Biochemist: The target is glycine--tRNA ligase from Chloroflexota, possibly just one domain of it: MDAVLAAQGSNPAHCAIAVRELTEWVSRPDWHTILPAYARCVRIVRSAPASPDTQSYQILPGSEPAELGLLEALQTTEAQLAGSQSATSPNAMLSAFTPMIPAVNRFFDEVLVMAEDAQVRQNRLALVGRIAALAEGVADFSRLEGF

The starting minibinder is: SEERRRDYKYAALDILKFLLNKARKGKLTKEHVKILEKIEKELQKNKIIDEDDFKRLLKIFNKIVKDIKKQ

Co-folded model of the target and the binder:
Amino acid sequence: MDAVLAAQGSNPAHCAIAVRELTEWVSRPDWHTILPAYARCVRIVRSAPASPDTQSYQILPGSEPAELGLLEALQTTEAQLAGSQSATSPNAMLSAFTPMIPAVNRFFDEVLVMAEDAQVRQNRLALVGRIAALAEGVADFSRLEGF
Amino acid sequence: SEERRRDYKYAALDILKFLLNKARKGKLTKEHVKILEKIEKELQKNKIIDEDDFKRLLKIFNKIVKDIKKQ
Repeated sequence: MDAVLAAQGSNPAHCAIAVRELTEWVSRPDWHTILPAYARCVRIVRSAPASPDTQSYQILPGSEPAELGLLEALQTTEAQLAGSQSATSPNAMLSAFTPMIPAVNRFFDEVLVMAEDAQVRQNRLALVGRIAALAEGVADFSRLEGF
Repeated sequence: SEERRRDYKYAALDILKFLLNKARKGKLTKEHVKILEKIEKELQKNKIIDEDDFKRLLKIFNKIVKDIKKQ
């Protein structure tokens, strides 16, 4: 599986586990709701001229409710992953990500990430970039069919 | 690269989706809707856009956002 090899190719034991886990996730009937939600985060971050500083997110005055909802969902996902022993596990990452999908979808429907105000834009890119970073060390999902 | 050009296209489509959702809620003028529908048609012709194309689209999108705020 190319996606796992791109992220973990130097660790054969973790790679074998990750390939098995990702294969099961890709086979799920609801995979078509999972991958696109994650892909939206990756694509908009990649469209930016420079990679966002994912640790720089700050709640700004006048933040949209959908933006705050996404932050709350992300914090829950990050807390679940911090408690996990499996930093390279697709099961851990995708299990933690899947519950935030409604917040991701609402965010992209209601909030303009590429705002003209540079501070607002960079701040929103930092938030979305934190979501994109969840797959670091797990798999390069951009290599998956349907991405 | 071709992969990065696809990212620009899909990022532009995401922004377009945001603005068309505003249209469905009656928050855009007929002139703004015509502009967005033209852009949507051009993007759906499988045209690969580069960074300069994306920047031009952003200026158009942000102009429409500014016009909405003045209403």

Structural biologist: Every structure and outcome here reflects how a computational model sees the interface, and none is a laboratory measurement.

Biochemist: What does p.Phe18Met do in the binder's first helix?

Structural biologist: Phe18 rests against the target's Glu110, Val111 and Leu112. The variant ranks better and becomes the parent sequence, the base for further mutations. Met18 keeps Leu112 and reaches target Phe108 and Asp109, perhaps because a flexible chain fits here more easily than a ring. Binder Asn62 also gains a hydrogen bond to the backbone of target Met114.

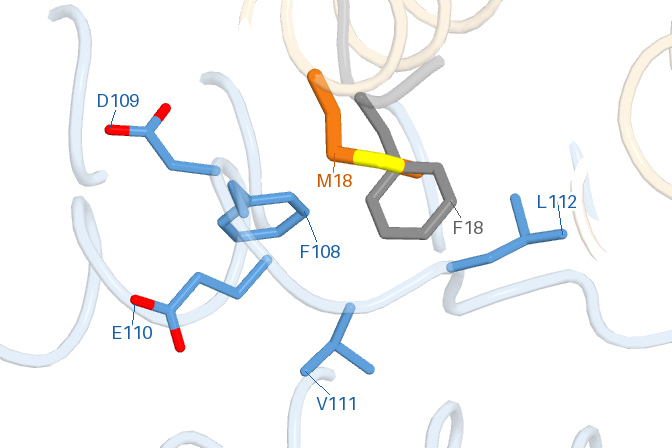
The p.Phe18Met site, with the old side chain gray, the new one orange and target residues Phe108 to Leu112 blue. These views use one predicted model apiece and draw its polar contacts as dashes; the text counts only contacts that most of the models share.

Biochemist: What about reversing that with p.Met18Phe, alongside p.Phe54Tyr?

Structural biologist: Met18 has the contacts just described, and Phe54, in the third helix, touches target Ser47. This variant ranks about the same, so the parent sequence stays. Phe18 covers target Asp109 through Leu112, while Tyr54 only grazes target Met114. The contacts don't explain the tie.

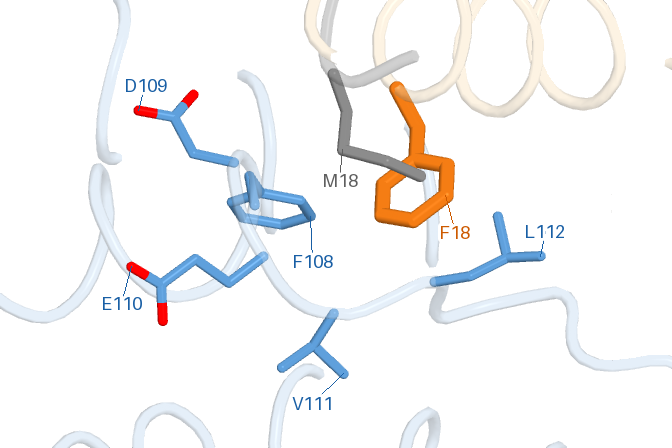
The p.Met18Phe site beside target residues Phe108 to Leu112.

Biochemist: How does p.Tyr10Phe fare with p.Asn62Gln?

Structural biologist: Tyr10 leans on target Arg43. Asn62, in the third helix, touches target Leu112, Ala115 and Glu116 and hydrogen-bonds to the backbone of Met114 and Glu116. The variant underperforms in silico and is dropped. It cannot be placed reliably on the target, so there are no new contacts to interpret, and neither mutation can be singled out.

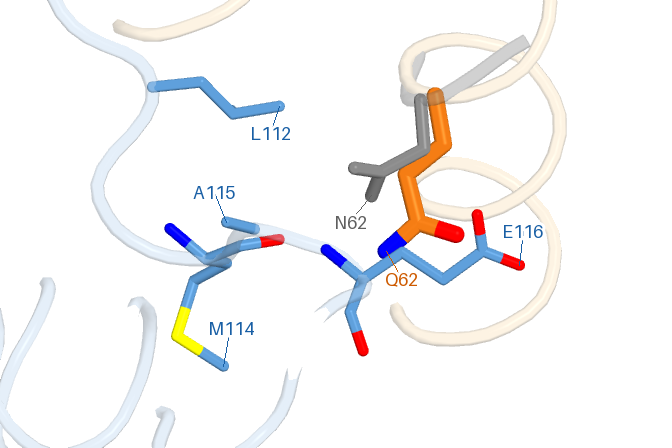
The p.Asn62Gln site, overlaid on the earlier pose, with target Leu112, Met114, Ala115 and Glu116.

Biochemist: And p.Arg5Met with p.Ala11Leu?

Structural biologist: Both lie in the first helix, where Arg5 has no lasting target contact and Ala11 just brushes target Arg43, Ile44 and Ser47. This variant is expected to be a much stronger binder and becomes the parent sequence. Leu11 settles against Arg43 and Ile44, while Met5 stays unengaged. Leucine plausibly fills space that alanine leaves empty, though its effect is not isolated.

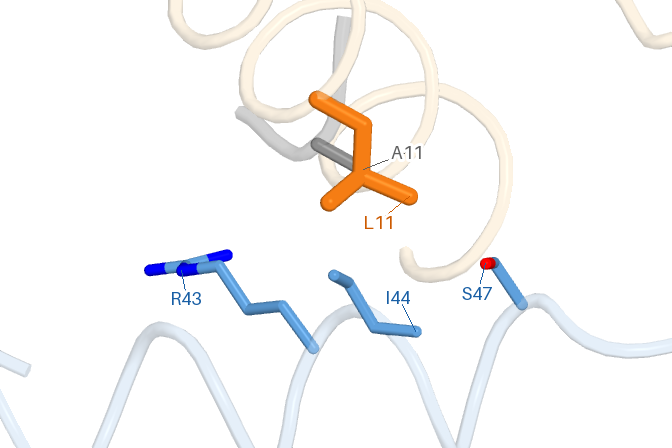
The p.Ala11Leu site with target Arg43, Ile44 and Ser47.

Biochemist: What happens with p.Tyr8Phe and p.Leu11Glu?

Structural biologist: Tyr8 lies against target Ser47, and Leu11 against target Arg43 and Ile44. The variant ranks worse and is set aside. Phe8 keeps Ser47, and Glu11 keeps Ile44 while forming a salt bridge with target Arg40, but binder Asp7 loses its bridge to Arg43. A charge may be costly beside the nonpolar Ile44, although losing the tyrosine hydroxyl could also matter.

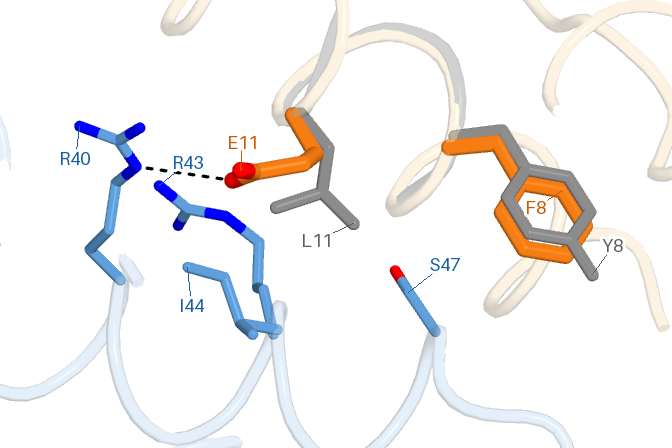
The p.Leu11Glu and p.Tyr8Phe sites with target Arg40, Arg43, Ile44 and Ser47.

Biochemist: What about p.Arg4Asn plus p.Phe54Pro?

Structural biologist: Arg4 skims target Arg46, Ser47 and Ala48, and Phe54 now rests on target Met114. The variant is far less likely to bind, by the model, and is discarded. No dependable arrangement emerges. Proline lacks the backbone hydrogen that helices use for bonding and may distort the third helix, but the other mutation could contribute.

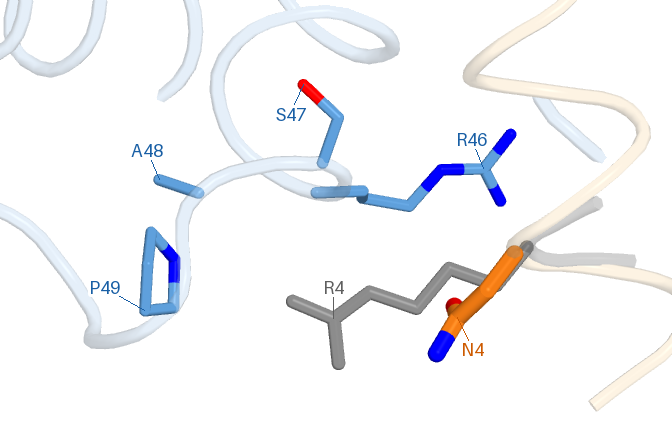
The p.Arg4Asn site with target Arg46, Ser47, Ala48 and Pro49.

Biochemist: What does p.Asp14Trp do alone?

Structural biologist: Asp14, in the first helix, forms a salt bridge with target Arg40. The variant ranks about level with the parent sequence, which is retained. However, the binder sits differently: Trp14 hydrogen-bonds to the backbone of target Val4 and nestles among Val4, Gln8, Cys15, Ala18, Val19 and Ala139. The tie therefore doesn't show that tryptophan suits the original interface.

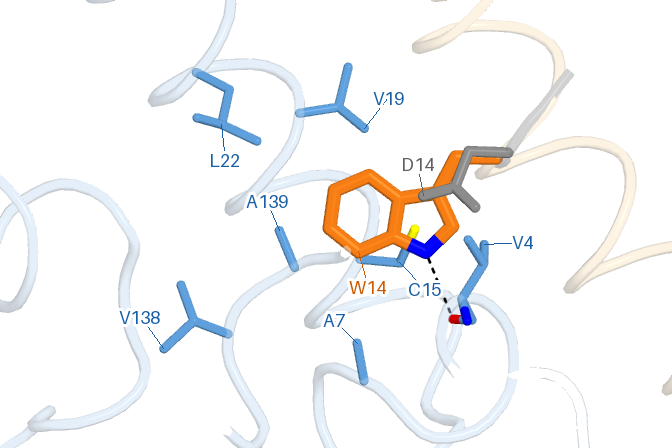
The p.Asp14Trp site, with the old binder overlaid on the new pose, near target Val4, Cys15, Val19 and Ala139.

Biochemist: And p.Asp14Asn at the same position?

Structural biologist: This again replaces the partner of target Arg40. The variant ranks far worse and is not kept. Its placement is uncertain, but asparagine is close to aspartate in size and carries no charge, which suggests that the negative charge helps hold the binder at this site.

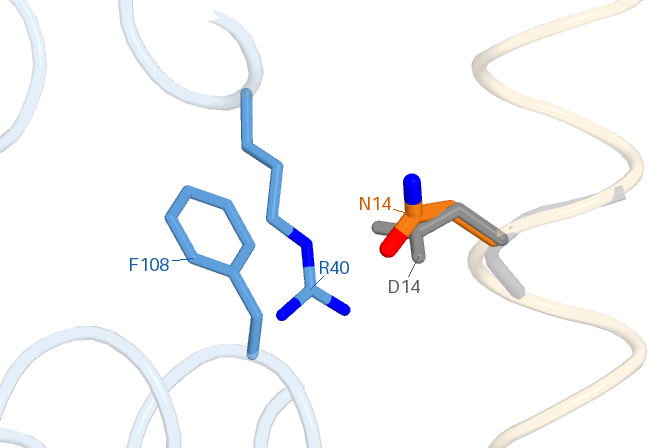
The p.Asp14Asn site, overlaid on the earlier pose, with target Arg40 and Phe108.

Biochemist: How about p.Arg4Tyr with p.Asn62Ile?

Structural biologist: Arg4 lightly touches target Arg46 through Ala48, and Asn62 bonds to the target loop's backbone at Met114 and Glu116. The variant is expected to be a much weaker binder, so the parent sequence stands. The model finds no convincing placement. Isoleucine's side chain cannot make those hydrogen bonds, a possible cause that can't be separated from the tyrosine's effect.

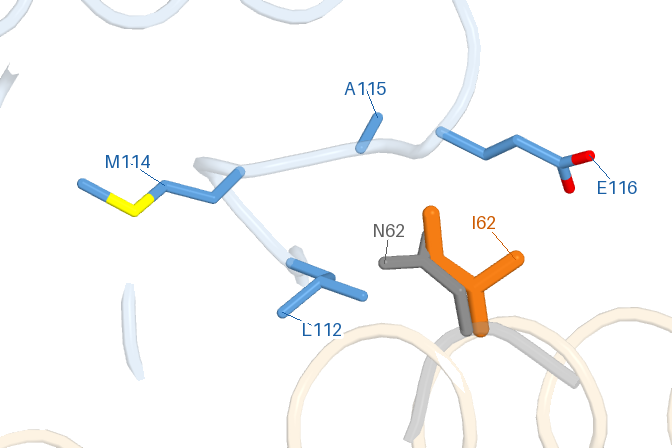
The p.Asn62Ile site, overlaid on the earlier pose, with target Leu112, Met114, Ala115 and Glu116.

Biochemist: What comes of p.Asp7Glu and p.Leu11Met?

Structural biologist: Asp7, in the first helix, forms salt bridges with target Arg43 and Arg46, while Leu11 contacts target Arg43 and Ile44. The variant underperforms badly in silico and is dropped. Glu7 only grazes target Arg43 and Ser47, Met11 lies against Ile44 and Ser47, and binder Glu3 loses its bridge to Arg46. The longer side chains may upset the spacing of these charge pairs.

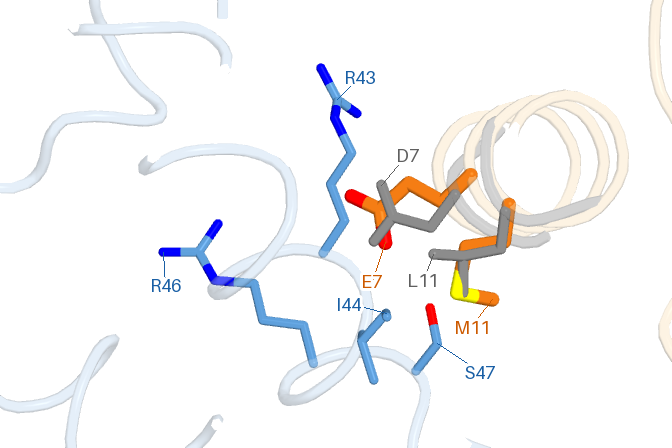
The p.Leu11Met and p.Asp7Glu sites with target Arg43, Ile44, Arg46 and Ser47.

Biochemist: And p.Asn46Ser together with p.Leu57Tyr?

Structural biologist: The binder's Asn46 is in a loop and its Leu57 in the third helix, and neither consistently touches the target. The variant outperforms the parent sequence in silico and replaces it. The new residues make no steady target contact either, so the interface contacts don't explain the gain.

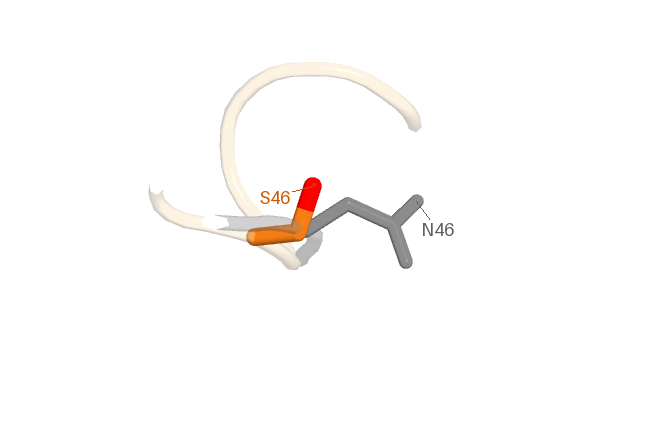
The binder's p.Asn46Ser site, with no target residue near enough to draw.

Biochemist: What if p.Asp7Glu comes with p.Lys22His?

Structural biologist: Asp7 pairs with target Arg43 and Arg46, while Lys22, further along the first helix, just reaches target Glu110. This variant ranks far worse and is discarded. Glu7 bridges only to Arg43, binder Glu3 again loses Arg46, and His22 brushes target Asp109. Both variants containing Glu7 lose the bridges to Arg46, suggesting that the shorter aspartate fits better, though neither tests it alone.

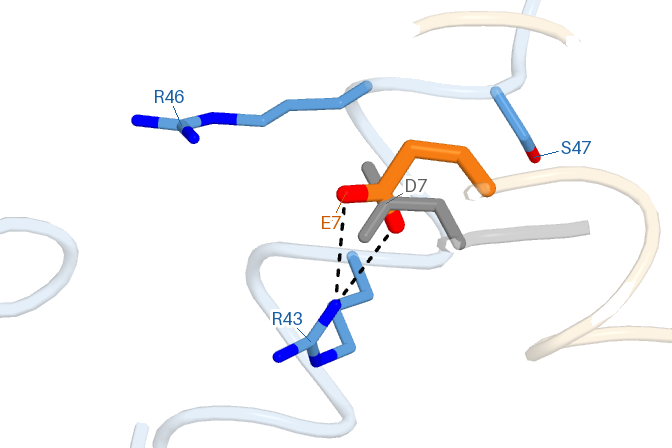
The p.Asp7Glu site with target Arg43, Arg46 and Ser47.

Biochemist: What about p.Lys22Asn by itself?

Structural biologist: Lys22 has only that glancing contact with target Glu110. The variant is less likely to bind, by the model, and is not adopted. Asn22 finds no steady partner, and binder Met18 and Phe54 lose target Val111 and Met114, respectively. Lysine's reach and positive charge may suit this acidic stretch of the target.

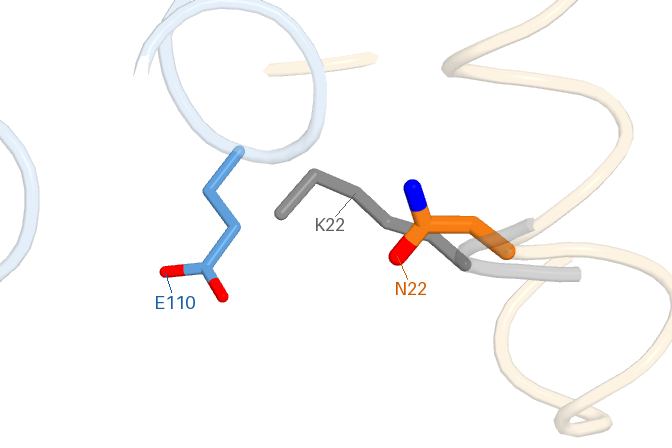
The p.Lys22Asn site with target Glu110.

Biochemist: How does p.Tyr8Gln do?

Structural biologist: Tyr8 sits against target Ser47. The variant ranks worse, leaving the parent sequence unchanged. Gln8 keeps that contact and adds a hydrogen bond to the Ser47 backbone, but binder Arg4 loses its bond to target Arg46, and binder Leu11 and Phe54 lose target Arg43 and Met114, respectively. The tyrosine may help seat its neighbors in a way the added bond cannot replace.

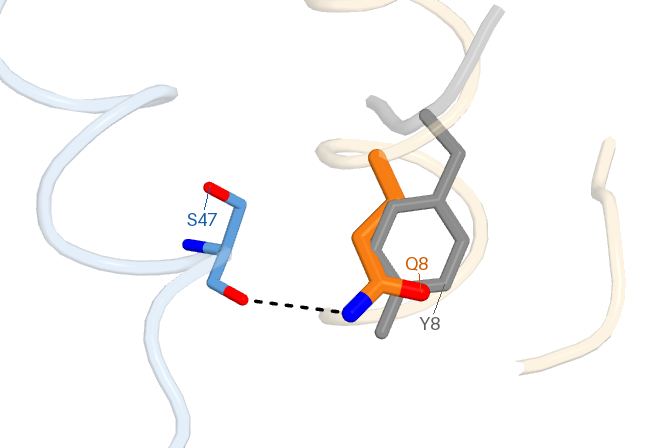
The p.Tyr8Gln site with target Ser47.

Biochemist: And p.Lys27Leu combined with p.Asn62Gln?

Structural biologist: Lys27 is in a loop with no regular target contact, and Asn62 bonds to the backbone of target Met114 and Glu116. The variant is expected to be a stronger binder and becomes the parent sequence. Gln62 bonds to the backbone of Met114 and Ala115, Leu27 stays unengaged, and binder Lys22 gains a hydrogen bond to the backbone of target Glu110. A longer amide seems compatible with this loop, but it underperforms when paired with p.Tyr10Phe, so glutamine alone can't take the credit.

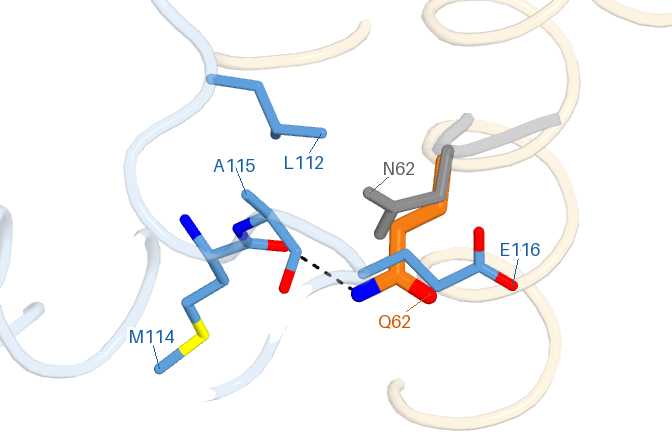
The p.Asn62Gln site with target Leu112, Met114, Ala115 and Glu116.

Biochemist: What does p.Arg4Leu do?

Structural biologist: In this parent sequence, Arg4 hydrogen-bonds to the backbone of target Arg46. The variant underperforms in silico and is dropped. Leu4 rests on target Ser47, which probably doesn't compensate for the lost bond.

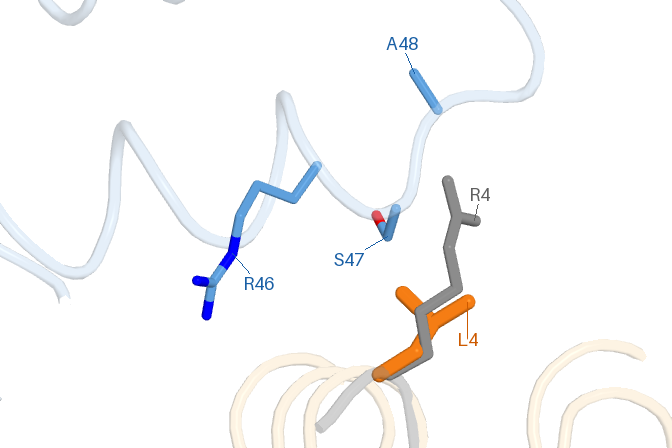
The p.Arg4Leu site with target Arg46, Ser47 and Ala48.

Biochemist: Which design is best overall?

Structural biologist: It carries p.Arg5Met, p.Ala11Leu, p.Phe18Met, p.Lys27Leu, p.Asn46Ser, p.Leu57Tyr and p.Asn62Gln. It ranks far better than the start, and its interface is predicted with confidence. Its sequence is: SEERMRDYKYLALDILKMLLNKARKGLLTKEHVKILEKIEKELQKSKIIDEDDFKRYLKIFQKIVKDIKKQ

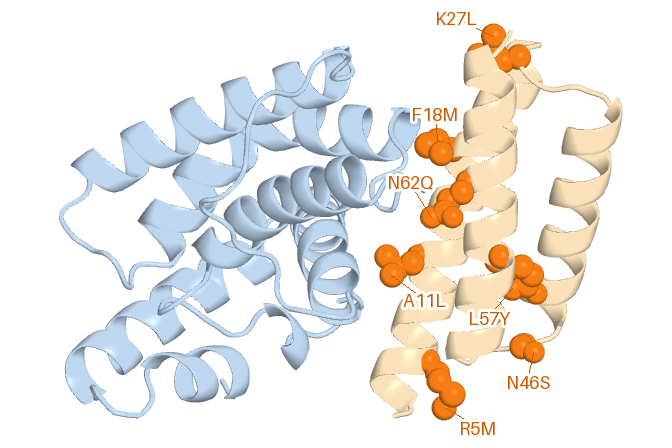
The final complex, with the target pale blue, the binder pale orange and side chains that differ from the start as orange spheres.

Biochemist: So what does this target want from a binder?

Structural biologist: The predictions favor a first helix that presents acids to the target's arginines: Glu3 to Arg46, Asp7 to Arg43 and Arg46, and Asp14 to Arg40. They also favor nonpolar side chains alongside, with Leu11 against target Arg43 and Ile44, Ile15 against target Leu112, and a flexible Met18 along target Asp109 through Leu112. Binder Arg4, Tyr8 and Lys22 each rank above their single replacements.

From the third helix, the favored design lays hydrophobic Phe54 and Leu58 on target Met114, and Val65 on target Leu112. An amide at binder position 62 bonds to that loop's backbone, and Lys66 pairs with target Glu116.

The predictions argue against swapping the binder's Asp14 for asparagine. Less certainly, because these come from paired mutations, they disfavor glutamate at binder position 7, glutamate or methionine at 11, proline at 54 and isoleucine at 62.